# Side-chain changes in a minibinder for LptA

The target was the lipopolysaccharide export system protein LptA from Candidatus Providencia siddallii.

Target sequence: MNKITSFIQKTIIATITIISFPVIALKSDIQQLLNISSDKQSVDFKKNIIIFKNNVIIKQGSIDIRANKVVVTRQKNNLNKIMIESIGSPVTFYQLQDNGKQTKGQATNIRYEVDKKIIILTGNASIKQLDSYIIGNKITYIISEQKIEAFSKKGNQVTTVLLPTQLKK

Starting minibinder sequence: DEEKRRVLRELFERYGGNDDFVTFMSQMDKKTLRRYLDLFEKLAKKSGDDPDFLDLFVFASMLMGPKSFERFVEKFLN

Modelled complex:
Amino acid sequence: MNKITSFIQKTIIATITIISFPVIALKSDIQQLLNISSDKQSVDFKKNIIIFKNNVIIKQGSIDIRANKVVVTRQKNNLNKIMIESIGSPVTFYQLQDNGKQTKGQATNIRYEVDKKIIILTGNASIKQLDSYIIGNKITYIISEQKIEAFSKKGNQVTTVLLPTQLKK
Amino acid sequence: DEEKRRVLRELFERYGGNDDFVTFMSQMDKKTLRRYLDLFEKLAKKSGDDPDFLDLFVFASMLMGPKSFERFVEKFLN
Repeated sequence: MNKITSFIQKTIIATITIISFPVIALKSDIQQLLNISSDKQSVDFKKNIIIFKNNVIIKQGSIDIRANKVVVTRQKNNLNKIMIESIGSPVTFYQLQDNGKQTKGQATNIRYEVDKKIIILTGNASIKQLDSYIIGNKITYIISEQKIEAFSKKGNQVTTVLLPTQLKK
Repeated sequence: DEEKRRVLRELFERYGGNDDFVTFMSQMDKKTLRRYLDLFEKLAKKSGDDPDFLDLFVFASMLMGPKSFERFVEKFLN
């Protein structure tokens, strides 16, 4: 605290901090700000929901979800309790993994429970991750672990591969 | 600019803003920030400074981004 030079340095640092943020690996996707674009938006104050319609794109870091309609619900006074319900024909999901590999999914409904860090694909659901490919009526994907946890049969037809890792080759 | 920063800080304090809202607002250029403050001032007037109403719009603004939020609020105010 001995000089005006110290004050100027603090000011410069604050300004620099404002204009930059790092691009972070996949586990950091869930720490990035959510952004949703669409042709139409509306709010329902009594239900505390925000509705996005037509050409909807949800982005959070590398996460990309595309849908015809999206409904965002949050608990008042708790910004971390966010649920995003996406509906489409189909809804698509994409995430770039830490190792540079891709996770891709689709379904008629994709629910993102932001506070729980999970994606639930329902209705003609499929997800492809590395060499793993799962088809079913309901698939749960854990974003923080980059792994498929659960799925349900479609009729008596099930294709199941539970694989956390594989070799790449 | 300092006046607008004070108003922004006050909105942040009233609505339990947080690092996310501060980070979001800090990425705006000066013109966009002025427009944003004007929109929130109009929303506050329309709602009688209802904190739950304004908090929902703070949340909506972060989801939509500045351009989409501006169009949304203008339609809402009509």

All structures and effects on binding were predicted by computation rather than measured.

## Candidate 1: L63I

L63I yielded a binder predicted to grip the target less firmly than its parent, the starting design. On binder helix 4, Leu63 had nestled against target Leu34, Ile36, Phe52 and Val72, with backbone hydrogen bonds to Asn35 and Ile36. Isoleucine kept only the Ile36 bond and the Phe52 contact. Since both residues are hydrophobic, branching nearer the backbone probably spoiled the fit.

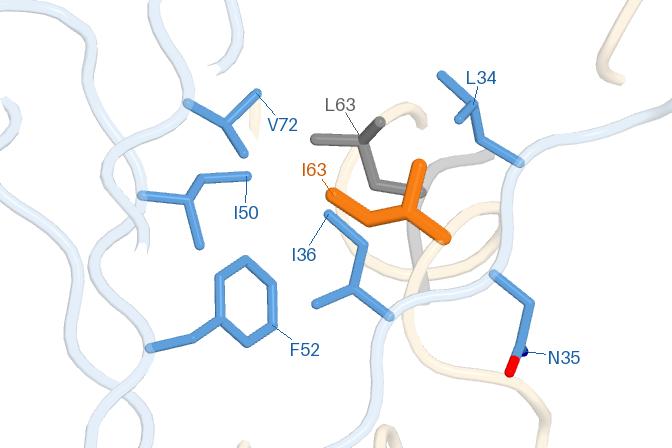
L63I, with the old side chain in gray, the new one in orange, and target residues including Ile36, Phe52 and Val72 in blue. Throughout, dashed lines are the polar contacts of just the one model drawn; the text goes by what most predictions agree on, which may be fewer bonds.

## Candidate 2: L63R/F76H

Introducing L63R/F76H greatly decreased predicted affinity, and the binder could not be placed reliably. Arginine brought a charge to the nonpolar site of binder Leu63, while histidine replaced a phenyl ring that had rested on target Phe45. Either change could have contributed.

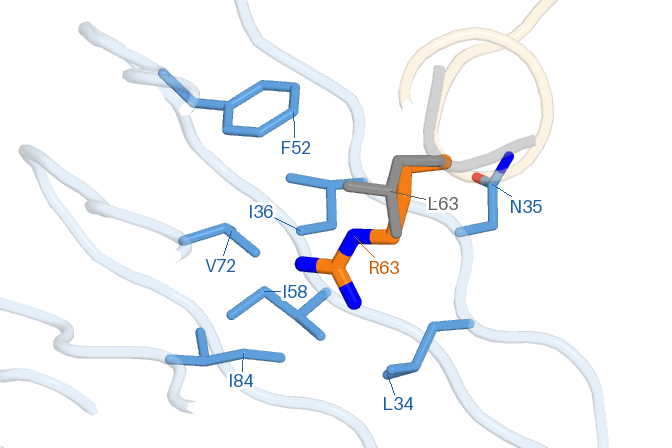
L63R, superimposed on the parent's pose, near target Leu34, Ile36, Phe52 and Val72.

## Candidate 3: L63Q

L63Q was predicted to weaken binding severely. No dependable arrangement of the complex emerged. Glutamine is uncharged, so polarity alone appeared to be costly among target Leu34, Ile36, Phe52 and Val72, whose side chains offer an amide no hydrogen-bonding partners.

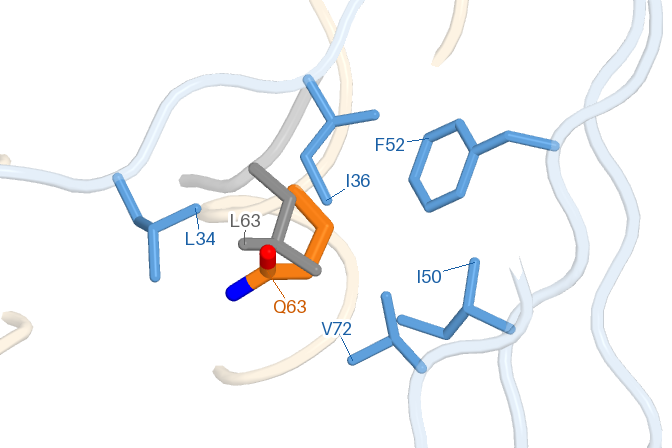
L63Q beside target Leu34, Ile36, Phe52 and Val72.

## Candidate 4: M28T/F53I/F76Y

For the M28T/F53I/F76Y variant, the modelled interface bound about as well as before, and the parent was retained. Binder Ile53 and Tyr76 both preserved contact with target Phe45, while position 28 made no lasting contact in either form. The binder shifted, bringing its Tyr15 and Asn18 to the target loop at Leu79 and Asn80 but drawing its Leu63 off target Leu34 and Phe52. Gains and losses may have cancelled.

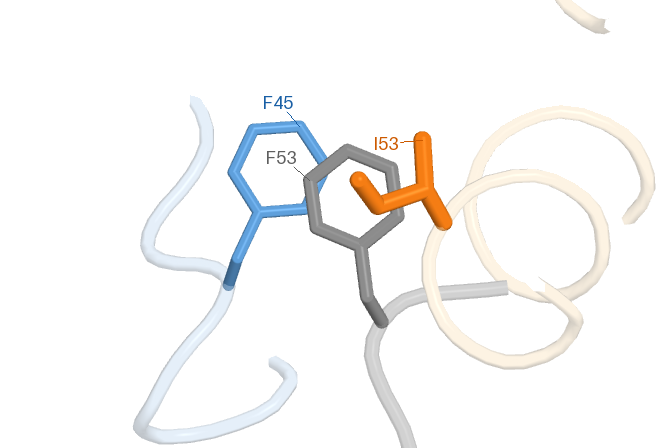
F53I beside target Phe45.

## Candidate 5: F24W/L56I/M64L

For the F24W/L56I/M64L variant, predicted affinity fell relative to the parent. Each new side chain kept its predecessor's partners, and binder Ile56 also reached target Asn48. The binder moved, gaining contact with target Leu79 while its Leu63 left target Val72. These modest differences did not reveal which change was responsible.

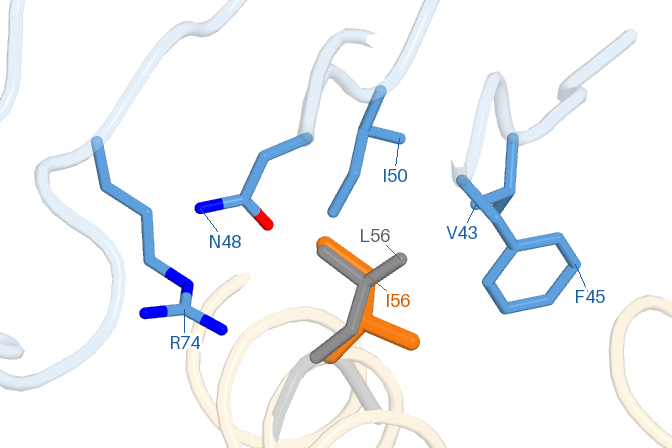
L56I near target Val43, Phe45, Asn48 and Ile50, with the parent superimposed on the new pose.

## Candidate 6: D52R/F72R

D52R/F72R produced a binder expected to hold the target far less firmly than the parent, with no reliable placement. Binder Asp52 had formed a salt bridge with target Lys76, and binder Phe72 had lain across the target strand from Gln41 to Val43. Charge reversal and loss of the ring were both plausible causes.

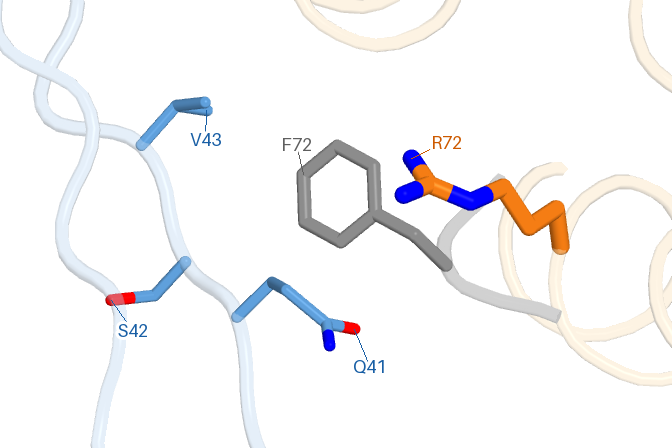
F72R, overlaid on the parent's pose, beside target Gln41, Ser42 and Val43.

## Candidate 7: F53T/F59Y/F76L

Introducing F53T/F59Y/F76L increased computed affinity, and this candidate became the parent. Binder Thr53 and Leu76 still touched target Phe45, suggesting that neither position needed a ring. Binder Tyr59 kept target Arg74 and Ile82 but exchanged Ile50 and Val72 for Leu79. As the binder resettled, its Thr23 met target Leu33 and its Leu63 lost target Leu34 and Phe52. The gain could not be assigned to any single change.

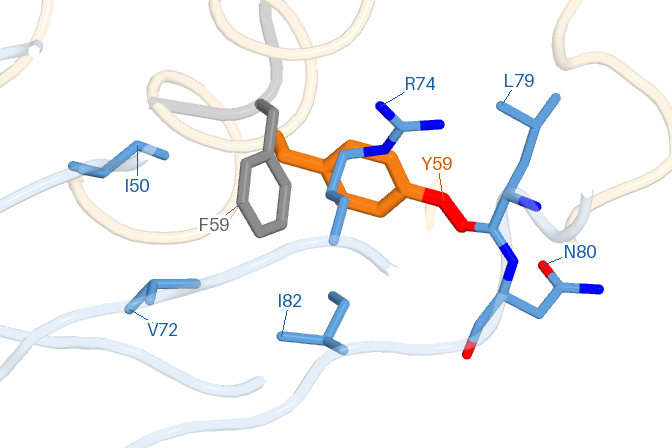
F59Y among target Ile50, Val72, Arg74, Leu79 and Ile82.

## Candidate 8: F57L

F57L was predicted to strengthen binding and was carried forward. Leucine leaned on target Phe45 as phenylalanine had, and binder Leu63 regained target Phe52. The smaller hydrophobic side chain may have let helix 4 seat more comfortably against the target's strands.

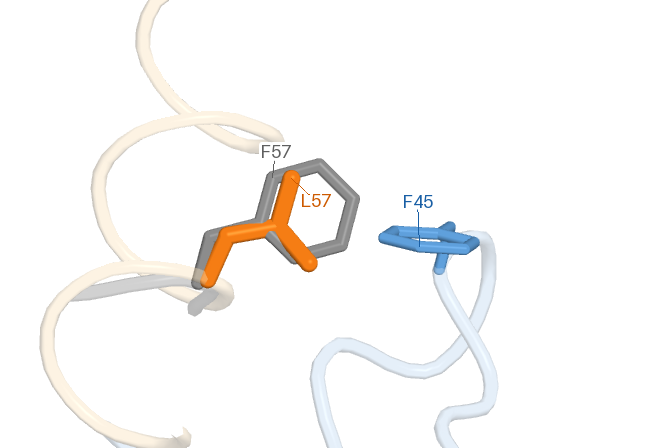
F57L next to target Phe45.

## Candidate 9: D55Q/L63I

For the D55Q/L63I variant, the modelled interface bound worse than the parent's. Binder Asp55 had only grazed target Arg74 and Leu79, whereas glutamine formed a hydrogen bond to Arg74. In a shifted complex, binder Ile63 kept its backbone bonds but traded packing against target Ile36 for Leu34. That Ile36 packing had also vanished in candidate 1, making isoleucine the likelier liability.

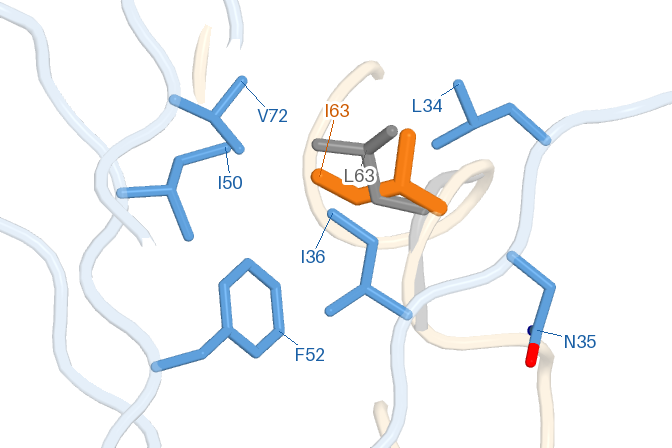
L63I near target Leu34, Ile36 and Phe52, with the parent overlaid on the new pose.

## Candidate 10: D52E/M64N

For the D52E/M64N variant, predicted affinity dropped sharply, and the binder's position became uncertain. Glutamate preserved the charge that had paired with target Lys76, though with a longer reach. Asparagine put a short polar group where binder Met64 had lain against target Gln41 and Phe52. The latter was the more drastic chemical change, but its effect was not isolated.

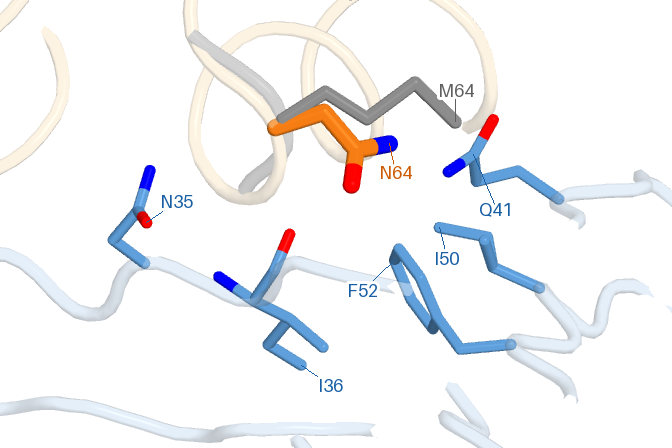
M64N, placed on the parent's pose, near target Gln41 and Phe52.

## Candidate 11: L56R/Y59E

L56R/Y59E yielded a binder with a much weaker predicted grip than the parent's. Binder Leu56 had fitted among target Val43, Phe45, Asn48 and Ile50. Arginine hydrogen-bonded to Asn48 but abandoned Val43 and Ile50, and brought its positive charge close to target Arg74. Binder Glu59 formed a salt bridge with that arginine while losing target Ile82. The binder shifted, and its Ala60 and Leu63 also lost packing. New polar bonds apparently could not repay the lost hydrophobic contact.

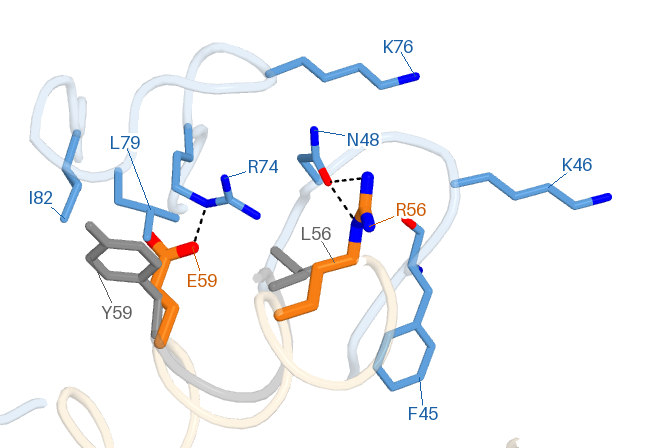
L56R/Y59E with target Phe45, Asn48, Arg74 and Ile82.

## Candidate 12: M28T

Introducing M28T decreased predicted affinity. Neither residue at this binder loop position touched the target consistently, yet the complex rearranged: binder Tyr59 gained a hydrogen bond to the backbone of target Asn80, and binder Leu63 left target Phe52. The contacts gave no clear explanation. Because M28T had been part of the neutral candidate 4, its effect was perhaps indirect and dependent on the surrounding sequence.

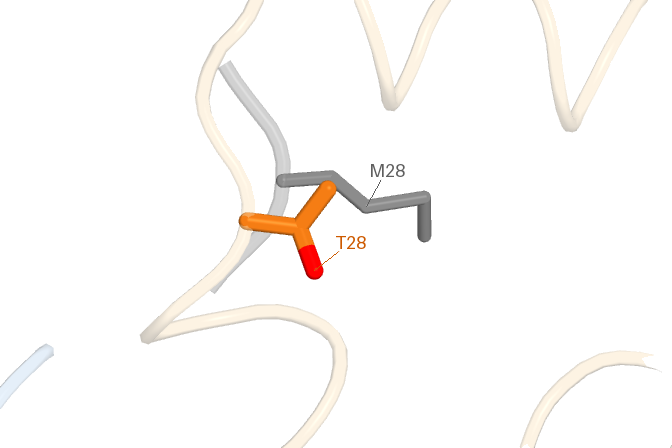
M28T, with the parent superimposed on the new pose and no target residue near enough to show.

## Candidate 13: N18Y/G65L

N18Y/G65L was expected to weaken binding greatly. Tyrosine forfeited the hydrogen bond from binder Asn18 to target Asn80. Binder Leu65 pressed against target Asn35, which glycine had scarcely reached, and the backbone bond from binder Leu63 to Asn35 disappeared. Binder Asp20 and Thr23 also lost target Leu33. Added bulk in one or both loops may have disturbed these interactions.

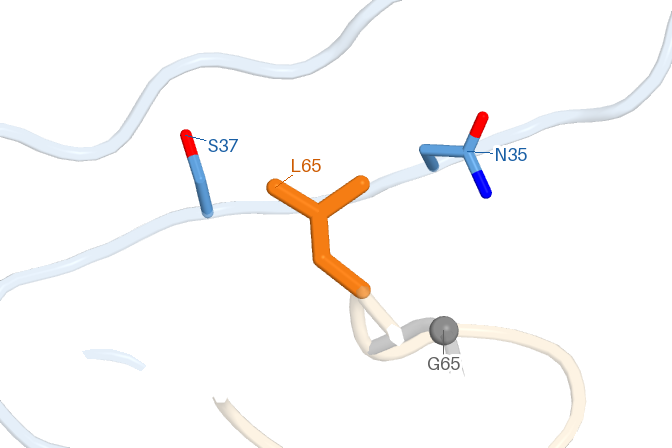
G65L beside target Asn35 and Ser37.

## Candidate 14: T53I/L56M/F72S

For the T53I/L56M/F72S variant, the interface was computed to bind far worse, and no trustworthy complex was obtained. Isoleucine at binder position 53 had been accommodated in candidate 4. Suspicion therefore fell more on serine, too small to cover target Gln41 to Val43 as phenylalanine had, or on methionine in the site of binder Leu56.

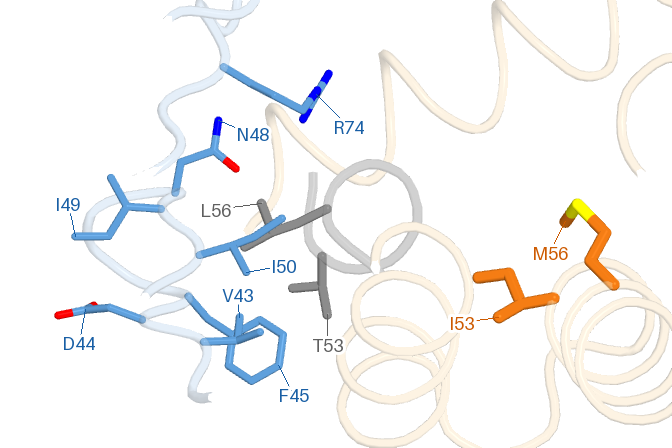
T53I/L56M, overlaid on the parent's pose, near target Val43, Phe45 and Ile50.

## Candidate 15: D55Q/L56N

For the D55Q/L56N variant, modelled affinity fell far below the parent's. Both new amides hydrogen-bonded to target Arg74, and binder Asn56 also bonded to target Asn48 and the Phe45 backbone. However, it no longer reached target Val43 or Ile50, and in the shifted complex binder Ala60 and Leu63 lost target Ile50 and Phe52, respectively. As in candidate 11, hydrogen bonds seemed a poor substitute for nonpolar packing here.

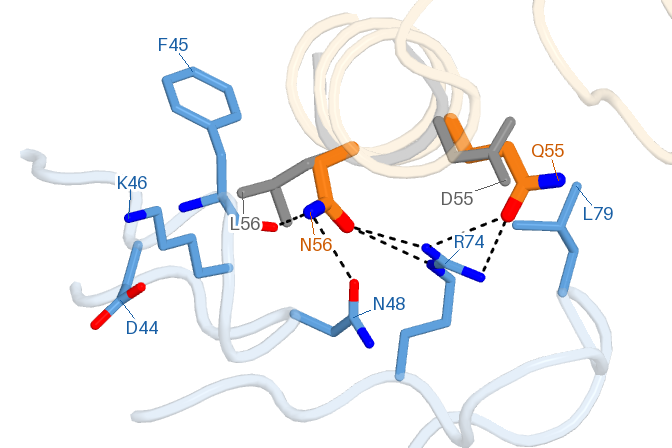
D55Q/L56N near target Phe45, Asn48 and Arg74, with the parent superimposed on the new pose.

## Candidate 16: G17D/Y59L

G17D/Y59L gave a binder predicted to grip the target more firmly, and it became the parent. Binder Leu59 retained target Arg74 and Ile82 and recovered Ile50, while binder Asp52 gained a salt bridge to Arg74. Binder position 17 had no persistent partner before or after. The contacts pointed toward a better fit for leucine, although an indirect contribution from G17D could not be excluded.

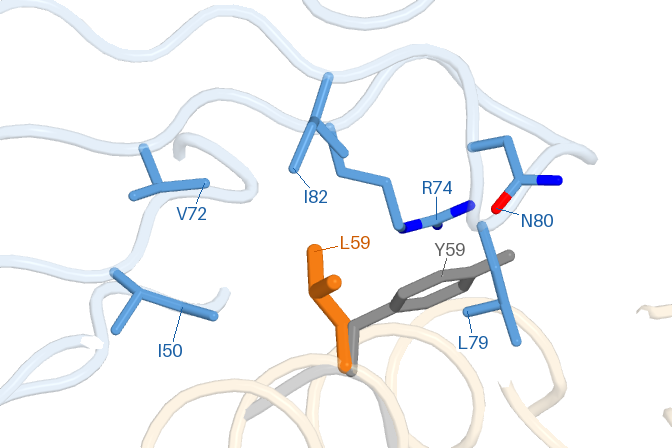
Y59L among target Ile50, Arg74 and Ile82.

## Candidate 17: L54I/L56I/S68A

Introducing L54I/L56I/S68A left predicted affinity essentially unchanged, and the parent was kept. Binder positions 54 and 68 remained without steady partners. Binder Ile56 preserved leucine's contacts and added target Arg74, while the salt bridge from binder Asp52 to target Lys76 was lost. The conserved hydrophobic packing probably limited the effect.

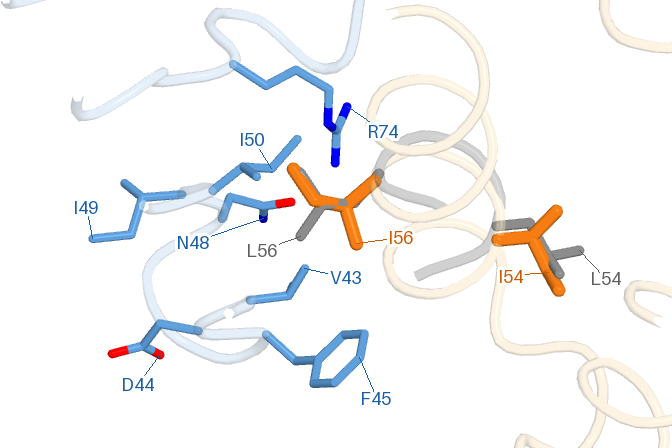
L54I/L56I with target Val43, Phe45, Ile50 and Arg74.

## Candidate 18: L56I

L56I alone was predicted to leave binding about the same and was not adopted. Isoleucine kept target Val43, Phe45, Asn48 and Ile50 and also touched Ile49. Unlike binder position 63, this site appeared to accept either isomer. The loss in candidate 5 therefore more likely arose from F24W, M64L or the different parent.

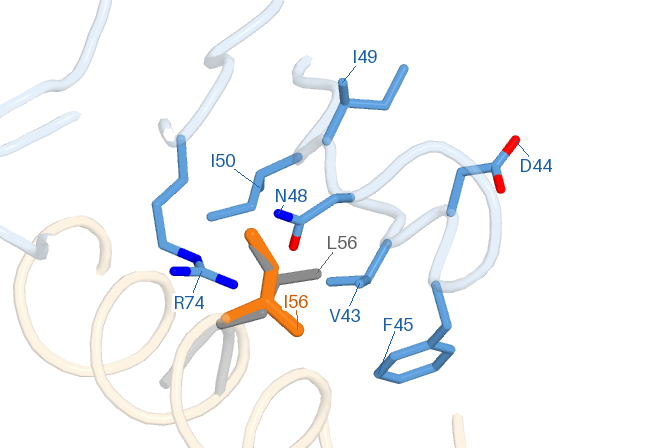
L56I among target Val43, Phe45, Asn48, Ile49 and Ile50.

## The resulting design: G17D/F53T/F57L/F59L/F76L

The best design was candidate 16, which had accumulated its changes through candidates 7 and 8. It was predicted to bind far better than the starting design, and its interface was modelled with confidence.

Final sequence: DEEKRRVLRELFERYGDNDDFVTFMSQMDKKTLRRYLDLFEKLAKKSGDDPDTLDLLVLASMLMGPKSFERFVEKLLN

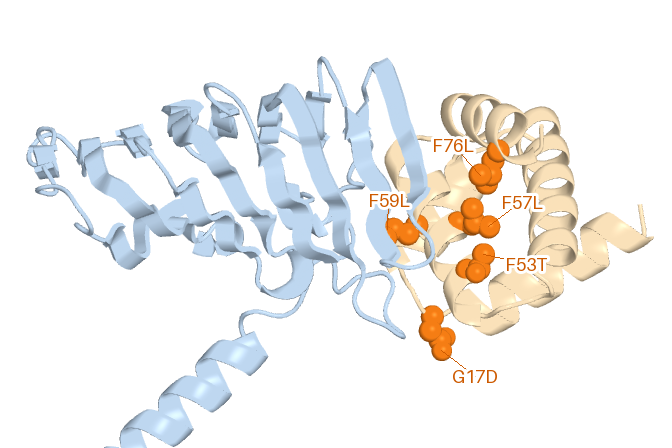
The final complex, with the target in pale blue, the binder in pale orange and side chains that differ from the start as orange spheres.

## What LptA asked of a binder

The predictions favored a hydrophobic face on binder helix 4, laid against the target's strands. Position 63 did best as leucine, packed against target Ile36 and Val72 and joined to Ile36 backbone to backbone. Position 56 suited leucine or isoleucine, covering target Val43, Phe45 and Ile50. Larger was not necessarily better: leucine outperformed phenylalanine at binder position 57, and binder Thr53, Leu59 and Leu76 each replaced an aromatic residue as part of a favorable combination.

Around this core, the favored design kept binder Met64 against target Gln41 and Phe52, and binder Phe72 across target Gln41 to Val43. Binder Asp52 and Asp55 supplied negative charge opposite target Arg74 and Lys76, and binder Asn18 hydrogen-bonded to target Asn80. These binder positions were changed only in combinations, so their individual requirements remained less certain.

The predictions argued against polar or charged side chains at binder positions 56 and 63, isoleucine at 63 and, more tentatively, polar residues at 64 and 72 or added bulk at loop positions 18 and 65. Extra hydrogen bonds and salt bridges were not favored when they came at the expense of the hydrophobic core.